User: Which surface of the target, a BPL/LPL catalytic domain-containing protein from unclassified Elusimicrobiota, does this nanobody cover?

Target: MKLMKKALIIETPLLDVYGQMAADEALCDALPAPYLVRFYNWKEPGITFGYSQRRAAVGEAISAAGCPIKAVTRRPTGGGIVFHETDLTFCFIFPSPGAYFEPGKTYNRLHRAITAEYSRLGISFELLNEKTRDYAVNDPAMNCFKKPVSMDILYNGKKVLGGALRKFGGRMLYQASFQAPDARTNPGPHKNAVIKALGGEFGLEWETAGMPEATLEKAAALAGTKYRAREWNERI

Starting nanobody: QLQLVESGGGLVQAGGSMRLSCAASGTIDDYAMGWHRQAPGKQRELVAKIFNDLANYDDSVKGRFTISRDNTKNTVYLQMNSLKVEDTAVYYCAAQPLTASEPSYWGQGTQVTVSS

Backbone model:
Amino acid sequence: MKLMKKALIIETPLLDVYGQMAADEALCDALPAPYLVRFYNWKEPGITFGYSQRRAAVGEAISAAGCPIKAVTRRPTGGGIVFHETDLTFCFIFPSPGAYFEPGKTYNRLHRAITAEYSRLGISFELLNEKTRDYAVNDPAMNCFKKPVSMDILYNGKKVLGGALRKFGGRMLYQASFQAPDARTNPGPHKNAVIKALGGEFGLEWETAGMPEATLEKAAALAGTKYRAREWNERI
Amino acid sequence: QLQLVESGGGLVQAGGSMRLSCAASGTIDDYAMGWHRQAPGKQRELVAKIFNDLANYDDSVKGRFTISRDNTKNTVYLQMNSLKVEDTAVYYCAAQPLTASEPSYWGQGTQVTVSS
Repeated sequence: MKLMKKALIIETPLLDVYGQMAADEALCDALPAPYLVRFYNWKEPGITFGYSQRRAAVGEAISAAGCPIKAVTRRPTGGGIVFHETDLTFCFIFPSPGAYFEPGKTYNRLHRAITAEYSRLGISFELLNEKTRDYAVNDPAMNCFKKPVSMDILYNGKKVLGGALRKFGGRMLYQASFQAPDARTNPGPHKNAVIKALGGEFGLEWETAGMPEATLEKAAALAGTKYRAREWNERI
Repeated sequence: QLQLVESGGGLVQAGGSMRLSCAASGTIDDYAMGWHRQAPGKQRELVAKIFNDLANYDDSVKGRFTISRDNTKNTVYLQMNSLKVEDTAVYYCAAQPLTASEPSYWGQGTQVTVSS
């Protein structure tokens, strides 16, 4: 008999890019449960970019895209630029796989679980294999959803899900953007599929909960002192 | 619990087009909906599957058939173009709950006959 682990689906208020990134970090700092997933929307369109991207290169890419979005912040996770206009955005926070951490194996595990659930529903997703050209994080042409990278999820040859991981002590933060055509306008079935995929892979029993008030207060402080700050966004 | 009723079948000449409809008795938002077909003397086979706006097709119909849905009408469609005699079959609408590994609800079917 499999022991089921406690997990939360966290309901979040509508926040801008600075608030949503701060909320993910605040949850990592003070976890209400060992496992949690958080689906969130954006108060207004925004752009997030990866921890290791150079701000100047990101600025060039945004300018080249002709994008009018002004709210731009660095994520705590890696990866490329994400334009948050029509995506379904979520995070998954879970215990680190141990002292020996291999990001590629963890990324693959998460994406295989999601791909398998969609396959069970009759939808053919693909994991992008290593035959695709790798892109440098600071390549000005790097756009998370224009140029797929290894282990991204594809639908009919186009990227539909990409994510990034970061370790915070004994826990992992996975941040993801799901960009199916109806991801923002009809998110419920996609949320349910992701929840079932993660629950099955990690042996989770889900419960819905609100964001703790103390966590929201910490997120508001982090949004102001870190995610809006030049020091964080221009660290490289 | 969920009832499915197909319509739109009939006789059509090869090369022609036809649109099937499947009306559901309740919301279809949380189901993977599909069309299956059974030709005389053959086993029922999956033709197309749709979950939200994501679709998958049997190789024999790719490029010719299009599955779609209208959640406001609780209806699933199958647009069939460039029909071939081998498309002749009874077409069934099916609904698969998110918790199931296969369809749980089926319609009674609608006959499609393609004449040469």

Expert: It covers a largely hydrophobic patch of the target, formed by helix residues Y118, L121, P189 and H190, loop residues I123 and F125, and strand residue Y155. Polar R120, S124, D182 and N186 also belong to the site. Numbering runs sequentially along each chain, not by an antibody scheme. All structures and effects on binding here are a model's predictions, presumably reasonable but not measured.

User: What does the binder mutation N52F do in CDR2?

Expert: N52F is predicted to be very harmful. The asparagine hydrogen-bonds to target D182, N186 and H190, whereas with phenylalanine the nanobody cannot be placed reliably. The ring is probably too large for this polar corner.

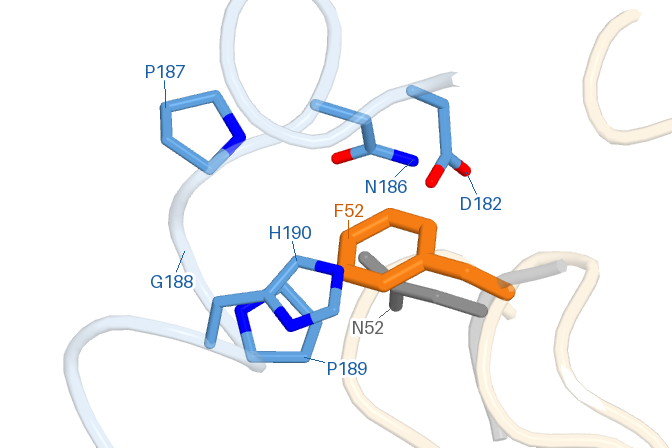
N52F near target D182, N186 and H190, with the old side chain gray, the new one orange and target residues blue. Throughout, dashed lines are the polar contacts of just the one model drawn; only those that persist from model to model count as bonds in the text.

User: And L54W, in the same loop?

Expert: The prediction for L54W is also very harmful. Leucine nestles against target Y118, I123, F125, Y155 and H190. Tryptophan leaves the binding geometry uncertain, suggesting that this hydrophobic pocket has limited room.

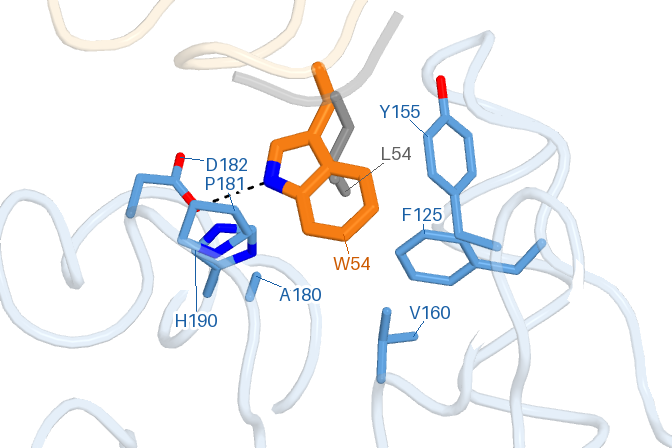
L54W among target F125, Y155 and H190.

User: What about A55F next door?

Expert: A55F is expected to be harmful. The alanine's backbone hydrogen-bonds to target Y155, and the variant has no dependable placement. Added bulk may keep that backbone from approaching.

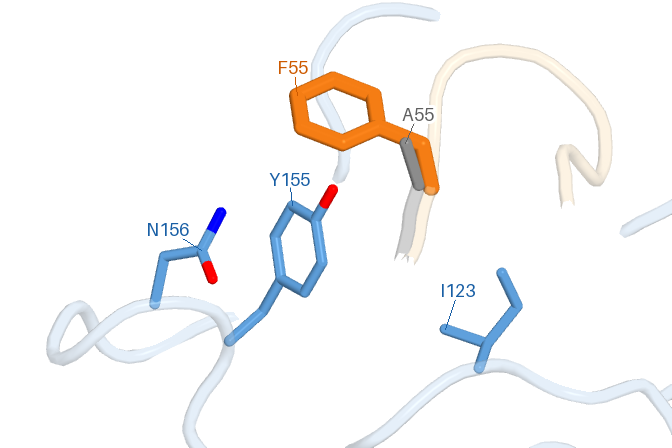
A55F beside target I123, Y155 and N156.

User: How does Q96Y fare in CDR3?

Expert: Q96Y is predicted to be harmful. Glutamine hydrogen-bonds to the backbone of target R120, while tyrosine finds no consistent partner. A rigid ring presumably cannot reach as the flexible amide does.

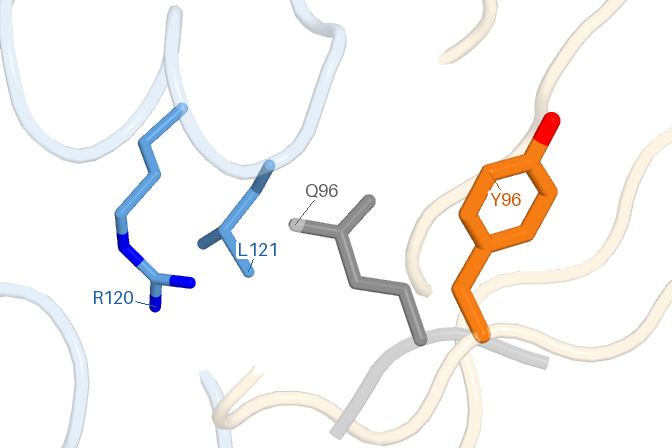
Q96Y near target R120 and L121.

User: Back in CDR2, what does D53A do?

Expert: D53A is predicted to be very helpful and becomes the baseline. Aspartate makes a backbone hydrogen bond to target D182, but also puts two negative charges close together. Alanine rests against target P181 instead, and binder L54 gains contact with target A180. Relief of charge repulsion is the likely benefit.

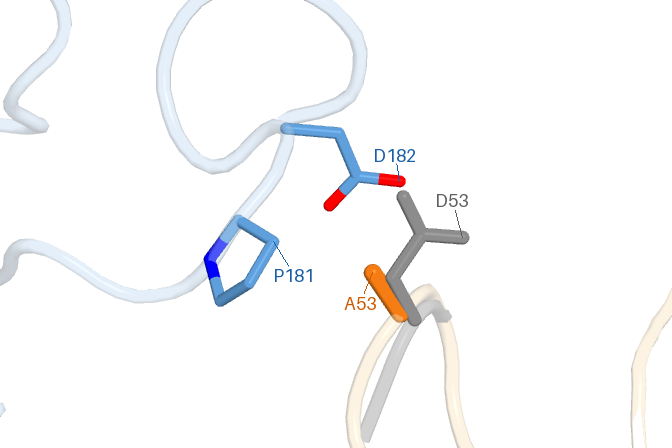
D53A beside target P181 and D182.

User: On that baseline, what about Q96W?

Expert: The modelled effect of Q96W is very harmful. Like tyrosine, tryptophan gives up the bond to target R120's backbone and makes no lasting contact. Binder L98 also loses its hold on target R120 and L121, and new hydrogen bonds from binder K49 and N56 apparently cannot compensate.

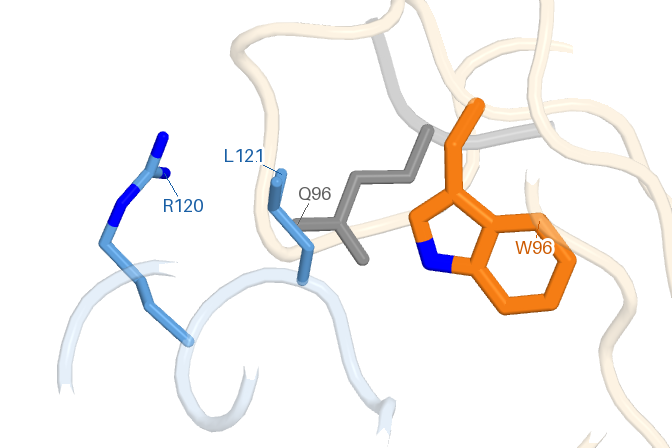
Q96W near target R120 and L121.

User: What happens with A53R?

Expert: A53R is predicted to be very harmful, so alanine stays. Arginine keeps the contact with target P181 and adds one with the oppositely charged D182, so the contacts do not explain the loss. The position may simply suit a small, neutral residue.

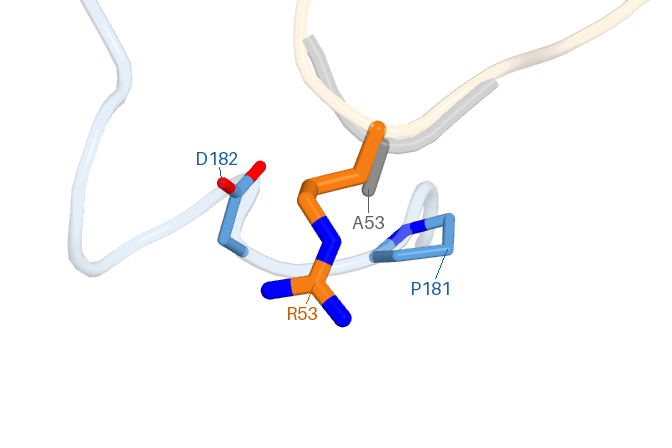
A53R beside target P181 and D182.

User: And the trial of F51Y in CDR2?

Expert: F51Y looks harmless in the prediction, but brings no gain and is not kept. Both rings lie against target Y118, L121, I123 and P189. Tyrosine trades contact with H190 for a hydrogen bond to the P189 backbone, apparently an even exchange.

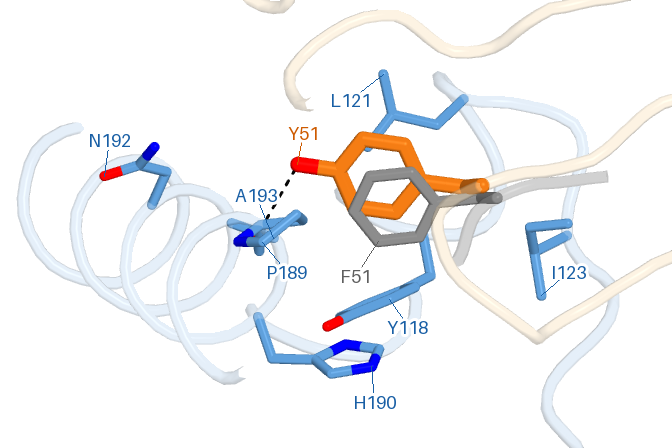
F51Y among target Y118, L121, I123 and P189.

User: What does L54G do?

Expert: L54G is expected to be very harmful. Glycine removes the side chain that fills the pocket around target Y118, I123 and F125, and no convincing complex emerges. That hydrophobic filling probably anchors the loop.

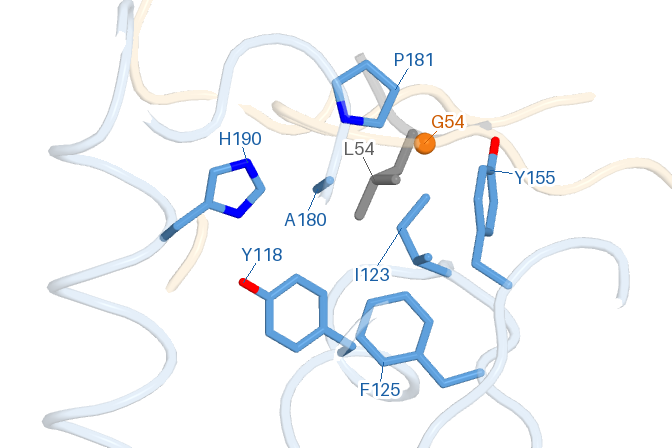
L54G laid onto the earlier design's pose, with target Y118, I123, F125 and Y155.

User: How about N56I, further along CDR2?

Expert: N56I comes out as very harmful in the prediction. Asparagine hydrogen-bonds to target S124, which isoleucine's side chain cannot do, and the nanobody's position becomes uncertain. This spot seems to need a polar partner.

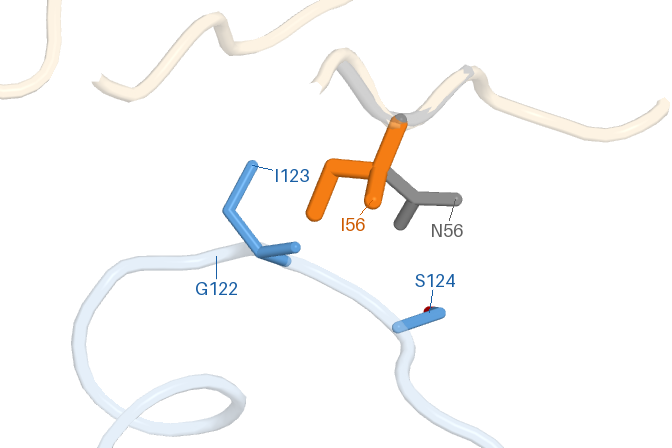
N56I laid onto the earlier design's pose, with target G122, I123 and S124.

User: And L98P in CDR3?

Expert: L98P is predicted to be helpful and joins D53A in the baseline. Proline retains the backbone hydrogen bond to target R120 but drops leucine's contact with L121. Elsewhere, binder N52 settles against target N186, while binder A53 leaves target P181. Proline restricts the backbone, so it may steady CDR3 in a suitable shape.

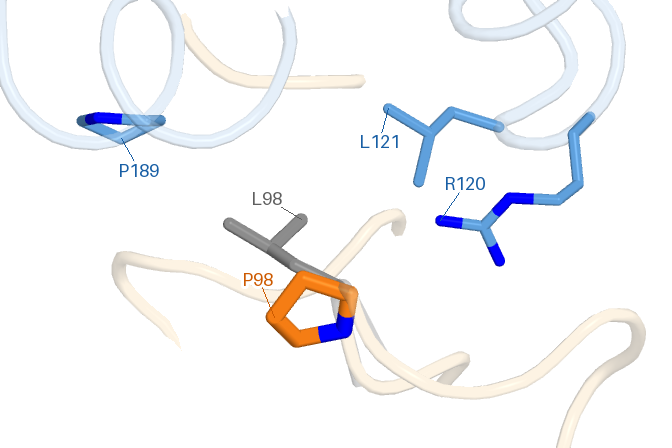
L98P near target R120, L121 and P189.

User: What does N52G do?

Expert: The computed effect of N52G is helpful, and it is carried forward. Glycine only grazes target D182, N186 and H190, giving up asparagine's hydrogen bonds, while binder F51 gains contact with H190. Together with N52F, this suggests a cramped position. Hydrogen bonds may add little when their groups must first shed water.

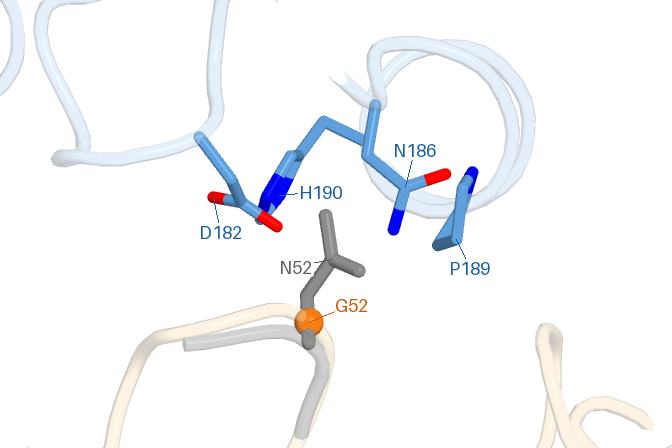
N52G near target D182, N186 and H190.

User: How does F51M compare with that baseline?

Expert: F51M is predicted to be harmful. Methionine still meets target Y118, L121, I123 and P189, but misses H190 and A193. Although binder K49 and N56 gain contacts, a broad aromatic ring seems to cover this patch better than a flexible chain.

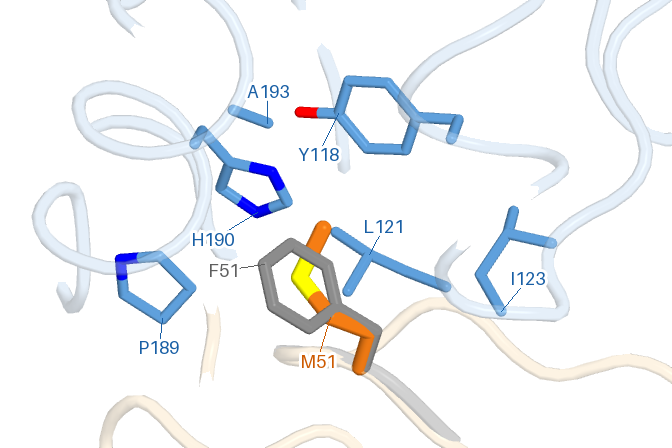
F51M among target Y118, L121, H190 and A193.

User: What about A32K in CDR1?

Expert: A32K is modelled as very harmful. Both residues touch target L121, but with lysine, binder N56 switches its hydrogen bond from target S124 to the G122 backbone. Binder Q96 loses target R120, and binder F51 loses target H190. The long, charged side chain may push the interface out of alignment.

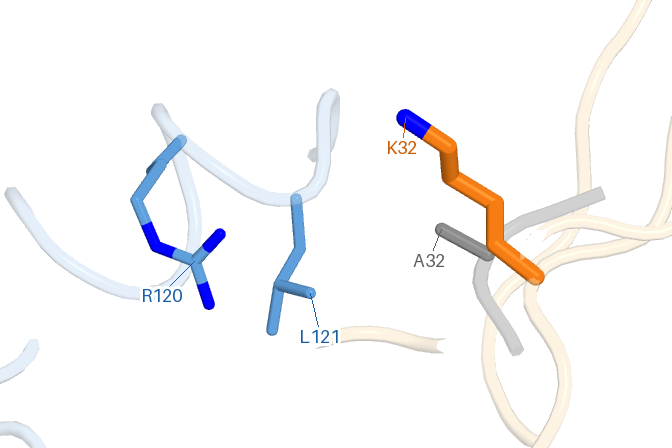
A32K beside target R120 and L121.

User: And L54Y?

Expert: L54Y is predicted to be harmful, so leucine remains. Tyrosine reaches target V160, F178 and P181 but loses Y118, and binder F51 comes away from target H190. As with tryptophan, the larger side chain probably fits the pocket less well.

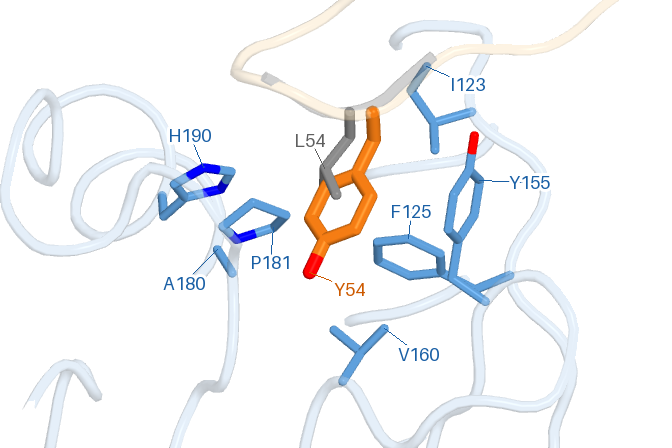
L54Y among target F125, Y155, V160 and P181.

User: Which design is best overall?

Expert: The nanobody carrying N52G, D53A and L98P is predicted to be far better than the start, with a confidently modelled interface.

Its sequence: QLQLVESGGGLVQAGGSMRLSCAASGTIDDYAMGWHRQAPGKQRELVAKIFGALANYDDSVKGRFTISRDNTKNTVYLQMNSLKVEDTAVYYCAAQPPTASEPSYWGQGTQVTVSS

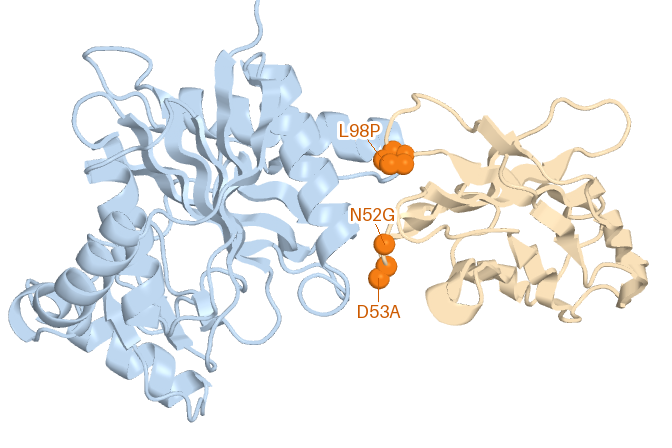
The whole final complex, target pale blue and binder pale orange, with side chains that differ from the start as orange spheres.

User: What does this target want from a binder?

Expert: The predictions favor a hydrophobic center in CDR2: an aromatic ring at binder position 51 over target Y118, L121 and P189, and leucine at 54 in the pocket lined by target I123, F125 and Y155. Around it, they favor binder N56 and Q96, whose amides bond to target S124 and the R120 backbone respectively. The backbones of binder P98 and A100 also hold R120.

Small, neutral residues do best at binder positions 32, 52, 53 and 55. The predictions argue against bulk at those positions, a negative charge beside target D182, aromatic rings at 96, a nonpolar side chain at 56, and either emptying or overfilling the pocket at 54.